How does a binder grip a surface made almost entirely of loops, where aromatic rings lie among charged side chains and exposed backbone? That is the problem posed by this site on a YbhB/YbcL family Raf kinase inhibitor-like protein from Pseudomonadota. The structures and binding outcomes described here are all computed predictions, not measurements.

Target: MKTLLTTALAVSTFCSASAMAATFTLTSQDIAEGHKMHRSFEYAGFGCQGDNLSPQLSWQNVPEGTKSFAITAYDPDAPTGSGWWHWSVINLPASLASLPRGADMTKLGAREMRNDYGQHAFGGACPPKGHGMHRYQFIVWALPEEKLALDENSSAALVGFMLNSMTLGKATLTATYVR

Starting nanobody: EVQLLESGGGLVQPGGSLRLSCAASGFTINDYMMSWVRQAPGKGPEWVSGIMPGVAIAYYADSVQGRFTISRDNSKNTLYLQMNSLRAEDTAVYYCARHGPSGTADANGQMRYDSRGQGTLVTVSS

Backbone model:
């Protein structure tokens, strides 16, 4: 005579609360998203009468595995057909979370690559008079290597290609300027 | 060695035109910010015009905007200044200048350069 074995299948539902990773973020005491920069960050030369200072930058929520940072400043609105690279910095130590206004990259062990002014430095905003408001995209790039092996005369576009190809994440802060 | 040689200066009447040339050797002119600077008798140097490396983006002092045009010919490694509607106050020695890695203006607004030519005299007189 049939014995009914009732097999109770206990399904344990594990509710895993995944903490949403905080976003890699770039901020500044000197510039703000969508706002016109102060004249301190304008170029000094070619009729531009600024102080040619790099702005203060701070970043947070750095991607896991970061071994260095790069910083770029890029104007996509320059009437060149290919924008204008104002700043390309590589080999910033992973221990950093900020740069002061007018930071000395050599003292930090970083390298300033050739910008589109032909200088190994920050080159401030110098949009042509009457061309209208330009965007200046400041980007911090988290990198999985402590140092990049780039020739000192690498184009800013080549540096940008390398950063895009290898970055663990980037954070952008877009300021504006007009003359 | 880096050399810049200006030519094309001379005597011209008000309203006239001149074209200055600057032949460069020892470097590729397209790789540098290049400028024209002028010095009138008894005065300090005055930046006139500049052109960016690699592109045809040019900048002008307010005193010459709309009258002067800077350009370069990379095949001849030569910088030009076309000067139209010349005035007596344009009388000066004109020289071309190359800006180096720190070619920004100093705290007094004076343009820095690492090389210049010997200059060419432009005289605008009736």
């Amino acid at each position: 005579m049939k014995t009914l074995l009732t097999t109770a299948l206990a399904v344990s539902t594990f509710c895993s609360a995944s903490a949403m990773a905080a976003t890699f973020t770039l901020t500044s005491q000197d510039i703000a998203e969508g706002h016109k920069m102060h004249r301190s960050f304008e170029y000094a030369g070619f009729g531009c009468q600024g102080d040619n200072l790099s702005p203060q930058l701070s970043w947070q929520n750095v991607p896991e595995g970061t071994k260095s940072f790069a910083i770029t400043a890029y104007d996509p609105d320059a009437p060149t057909g290919s924008g204008w690279w104002h700043w390309s910095v590589i080999n910033l130590p992973a221990s950093l979370a900020s740069l002061p206004r007018g930071a000395d990259m050599t003292k930090l062990g970083a390298r300033e690559m050739r910008n589109d002014y032909g200088q190994h430095a920050f080159g401030g905003a110098c949009p042509p008079k009457g061309h209208g408001m330009h965007r200046y995209q400041f980007i911090v790039w988290a990198l999985p290597e402590e140092k990049l092996a780039l020739d000192e005369n690498s184009s800013a576009a080549l540096v940008g290609f390398m950063l895009n190809s290898m970055t663990l994440g980037k954070a952008t802060l877009t300021a504006t300027y007009v003359r | 060695e880096v050399q810049l040689l200006e030519s094309g200066g001379g005597l011209v009447q008000p309203g006239g035109s001149l074209r200055l040339s600057c032949a460069a050797s020892g470097f590729t002119i397209n790789d540098y910010m290049m400028s024209w600077v002028r010095q009138a008798p008894g005065k300090g140097p005055e930046w006139v015009s500049g052109i960016m490396p690699g592109v045809a983006i040019a900048y002008y002092a307010d005193s010459v905007q709309g009258r002067f045009t800077i350009s370069r010919d990379n095949s001849k490694n030569t910088l030009y200044l076309q000067m139209n509607s010349l005035r007596a106050e344009d009388t000066a020695v004109y020289y071309c200048a190359r800006h180096g890695p720190s070619g920004t203006a100093d705290a007094n607004g004076q343009m820095r350069y690492d090389s210049r030519g010997q200059g060419t005299l432009v005289t605008v007189s009736s």

Numbering is sequential along each chain, without an antibody scheme. The binder's three variable loops, CDR1 to CDR3, and part of its framework gather around target F46, W84 and Y117. Each design mutates the binder and is compared with the reference, the best design so far.

## Design 1

What does P101R+A105S do in CDR3?

Result: The pair is predicted to be neutral. R101 hydrogen-bonds to the backbone of target G118 and H120, and binder G100 to target Q119. These gains may be offset: R101 approaches the like-charged target R114, and binder positions 105 and 31 lose their backbone hydrogen bonds.

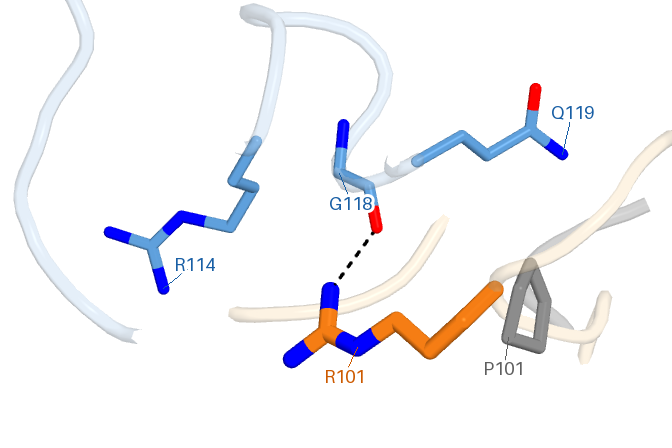
P101R beside target R114, G118 and Q119, with the old side chain gray, the new one orange and target residues blue. Throughout, dashed lines are the polar contacts of just the one model drawn; the text goes by what most predictions agree on, which may be fewer bonds.

## Design 2

How does M33A, in CDR1, fare?

Result: It is predicted to be strongly deleterious. Methionine lies against target Y43, F46, Y117 and Q119, whereas alanine reaches only F46, probably leaving a gap among the rings.

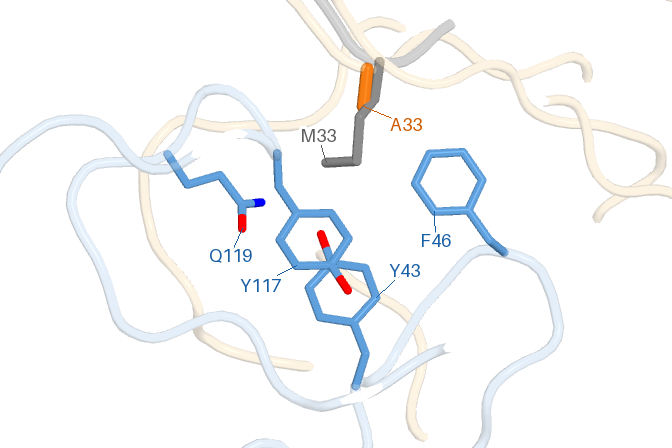
M33A with target Y43, F46, Y117 and Q119.

## Design 3

What about M34L, next door?

Result: The prediction is neutral. Either side chain only grazes target F46, so the interface hardly changes.

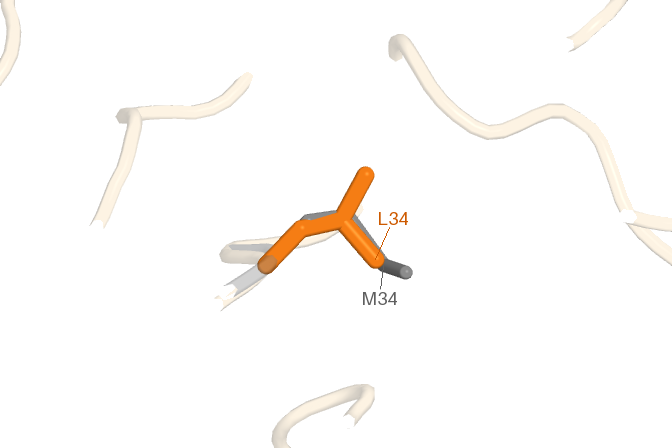
M34L, with no target residue near enough to draw.

## Design 4

What follows from H99L+P101Y in CDR3?

Result: A strongly deleterious effect is predicted. In the reference, H99 rests on target F46 and P101 brushes target Q119. The mutant cannot be placed reliably, so its contacts are unknown, and neither mutation can be blamed alone.

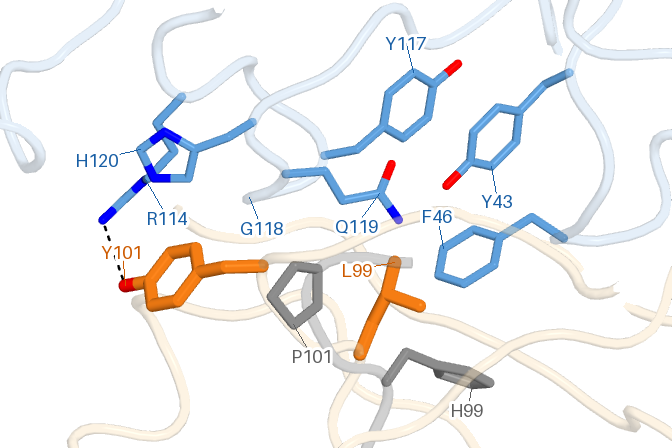
H99L+P101Y with target Y43, F46, R114, Y117, G118, Q119 and H120.

## Design 5

How does CDR3 take two small polar residues, G100S+P101T?

Result: The pair is predicted to be beneficial and enters the reference. Both positions previously skimmed target Q119. Now the S100 backbone hydrogen-bonds to it and T101 pairs backbones with target H120, although binder M111 loses its packing on target G45 and F46. Design 1 made similar bonds without benefit, so they may pay off only without costs such as charge repulsion.

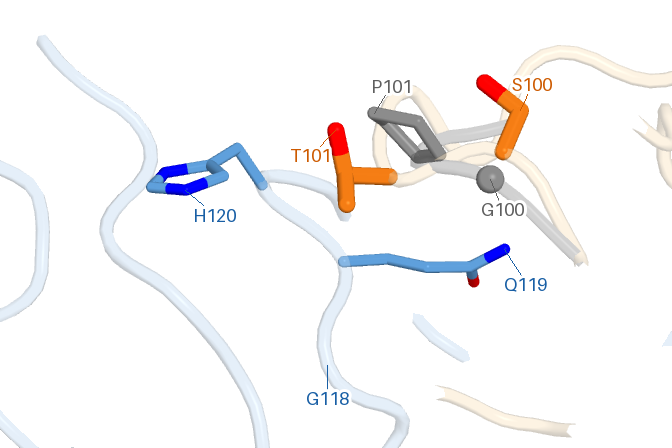
G100S+P101T with target G118, Q119 and H120.

## Design 6

Does adding a charge to CDR3 with T104K matter?

Result: The mutation is predicted to be beneficial and is carried forward. Neither threonine nor lysine touches the target consistently, so the contacts do not explain the gain.

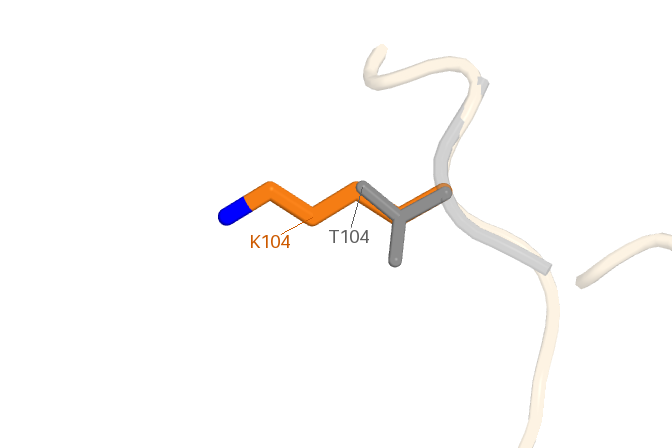
T104K, with no target residue near enough to draw.

## Design 7

What happens when P53F puts an aromatic ring in CDR2?

Result: The predicted effect is strongly deleterious. Proline sits against target Y117, while phenylalanine also reaches target R114, D116 and G118. However, binder M33, V55 and I57 lose their packing on target Q119, T80 and P79, respectively, suggesting that the ring displaces its neighbours.

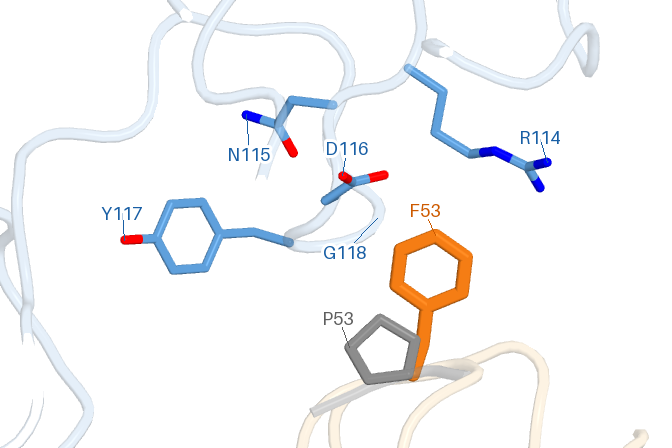
P53F with target R114, N115, D116, Y117 and G118.

## Design 8

How does G103R, another added charge in CDR3, compare?

Result: It is predicted to be strongly deleterious. Glycine lightly touches target N52, Q119 and A121, while arginine finds no lasting contact. A long side chain may not fit this stretch of loop.

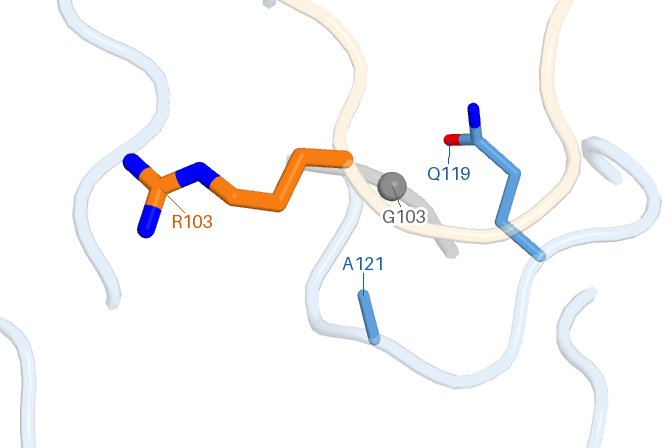
G103R with target Q119 and A121.

## Design 9

What does P53T do in CDR2?

Result: The prediction is strongly deleterious. Packing against target Y117 gives way to glancing contact with it and with target W84, D116 and G118. Since phenylalanine also fares badly, proline's compact, rigid ring may be what suits this position.

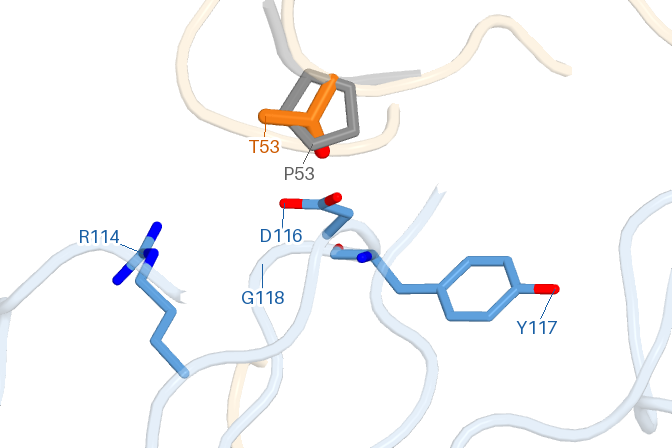
P53T with target R114, D116, Y117 and G118.

## Design 10

What if CDR3 gains just a methyl group, through G103A?

Result: This is predicted to be deleterious, though less so than arginine. Alanine trades glycine's light contacts for a backbone hydrogen bond to target Q119, which does not explain the loss. Both substitutions fit a need for glycine's small size or backbone freedom.

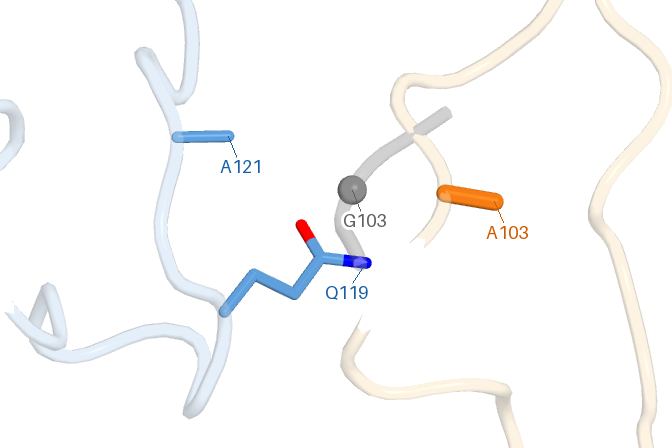
G103A with target Q119 and A121.

## Design 11

How does M33A behave now that CDR3 has changed?

Result: Again it is predicted to be strongly deleterious. Alanine keeps target F46 but loses Y43, Y117 and Q119. The altered CDR3 apparently cannot replace that packing.

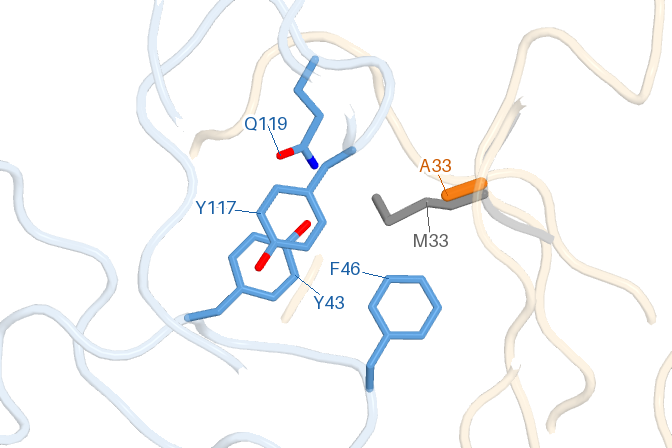
M33A with target Y43, F46, Y117 and Q119.

## Design 12

What is the effect of G50W in CDR2?

Result: A strongly deleterious outcome is predicted. Glycine just reaches target F46, and the mutant has no dependable binding arrangement. Tryptophan probably crowds the space that F46 occupies.

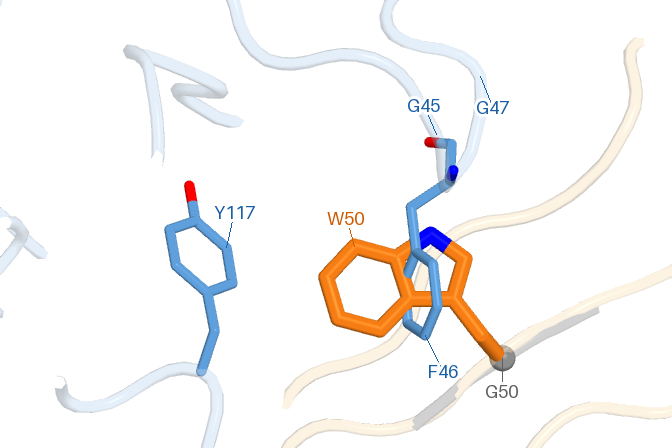
G50W laid onto the reference pose, with target G45, F46, G47 and Y117.

## Design 13

What comes of changing CDR2 and CDR3 together with Y59V+T101H?

Result: The pair is predicted to be strongly deleterious. In the reference, Y59 lies against target F46 and C126 and hydrogen-bonds to the C126 backbone, while T101 bonds with target H120. Valine lacks tyrosine's ring and hydroxyl, but the mutant's placement is uncertain and either mutation could be responsible.

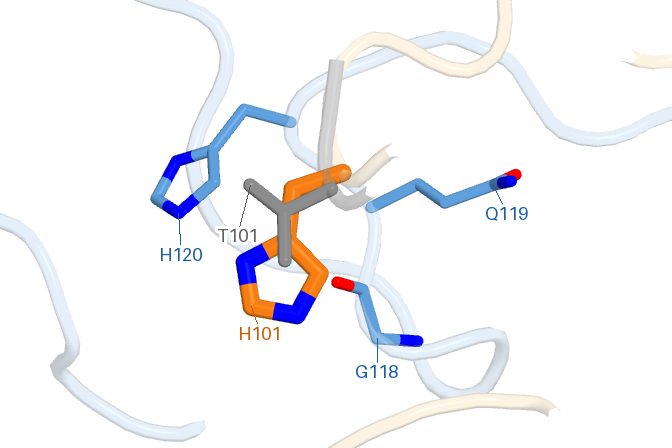
T101H with target G118, Q119 and H120.

## Design 14

How does CDR2 respond to V55D?

Result: The mutation is predicted to be strongly deleterious. Valine nestles against target T80 and W84, whereas aspartate holds no stable contact. A carboxylate is costly to strip of water and probably suits the tryptophan surface poorly.

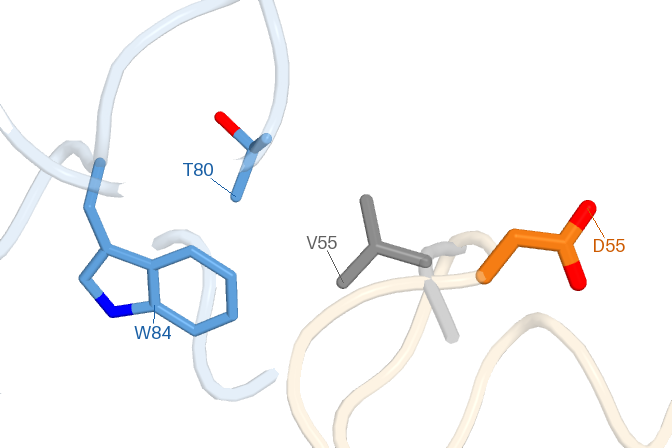
V55D with target T80 and W84.

## Design 15

What about M111F, a hydrophobic exchange in CDR3?

Result: Its predicted effect is deleterious. In the current reference, methionine lies along target Y43, G45 and F46, while phenylalanine meets target A44 instead. A flexible chain may follow this loop better than a rigid ring.

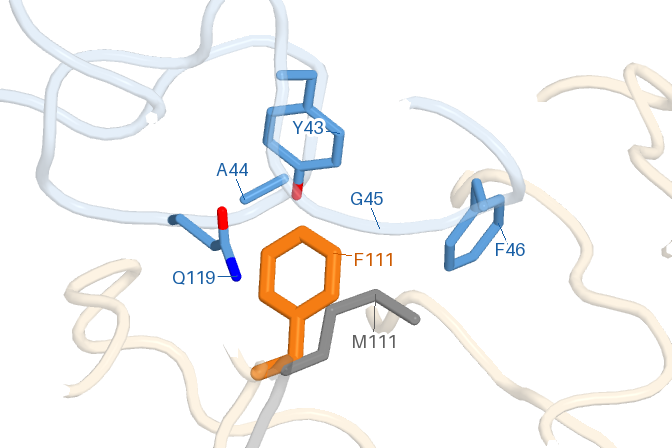
M111F with target Y43, A44, G45, F46 and Q119.

## Design 16

How does V55S, small and uncharged, fare in CDR2?

Result: It is predicted to be strongly deleterious. Serine loses target T80 and scarcely reaches W84. Taken with aspartate, this points to lost nonpolar packing rather than charge alone.

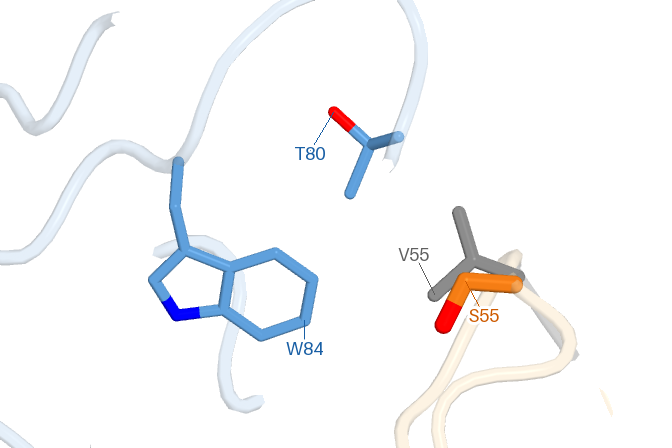
V55S with target T80 and W84.

## Design 17

What happens when D31G+S100G places glycines in CDR1 and CDR3?

Result: The combination is predicted to be neutral, and the reference stands. Position 31 still hydrogen-bonds to target R114, and position 100 to target Q119. Both bonds use the binder's backbone, which probably explains why the side chains can go.

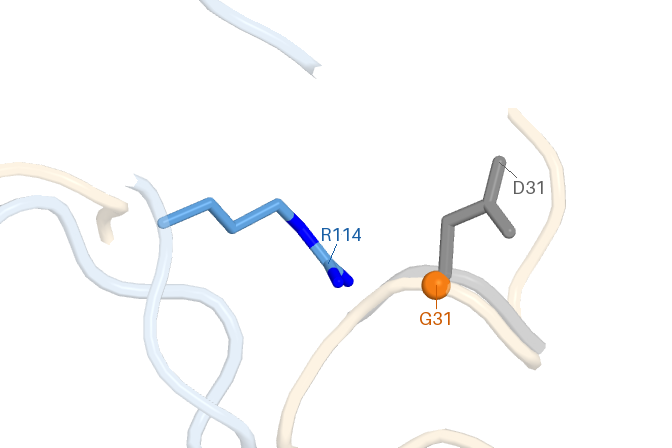
D31G with target R114.

## Design 18

What does enlarging a CDR3 side chain with A105L do?

Result: It is predicted to be beneficial and joins the reference. Alanine has no persistent contact by this stage, whereas leucine rests on target A44. Binder M111 also gains a backbone hydrogen bond with A44 and packing on target N52, and binder W47 settles against target G47. Leucine may help seat CDR3 along this target loop.

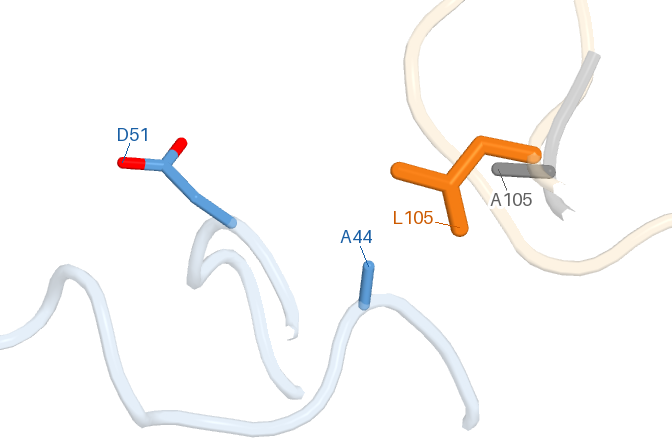
A105L with target A44 and D51.

## What the target wants

The best design carries G100S+P101T+T104K+A105L and is predicted to be far better than the start.

Final sequence: EVQLLESGGGLVQPGGSLRLSCAASGFTINDYMMSWVRQAPGKGPEWVSGIMPGVAIAYYADSVQGRFTISRDNSKNTLYLQMNSLRAEDTAVYYCARHSTSGKLDANGQMRYDSRGQGTLVTVSS

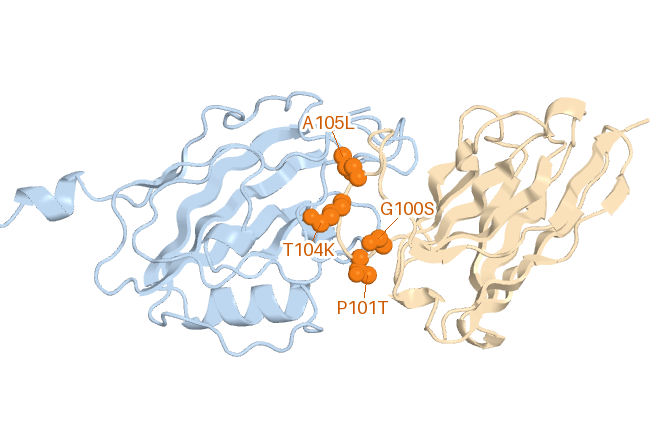
The whole final complex, target pale blue and binder pale orange, with side chains that differ from the start as orange spheres.

The predictions favor closely fitted nonpolar side chains against the target's rings: a long methionine at binder position 33, a compact proline at 53 and a hydrophobic valine at 55. Binder W47, M52, Y59 and H99 also surround target F46, while I57 meets target P79 and D62 forms a salt bridge with target K129, though none of these is tested alone.

In CDR3, they favor backbone hydrogen bonds to target Q119 and H120, made here by S100 and T101, along with leucine at 105 and flexible methionine at 111 beside target A44. Lysine at 104 is favored for reasons the contacts leave open.

The changes they disfavor are shortening binder M33, replacing P53, making position 55 polar, putting a ring at 111, and adding bulk at G50 or G103. On this surface, extra contacts can still give a worse predicted design, especially when they come at the expense of existing packing.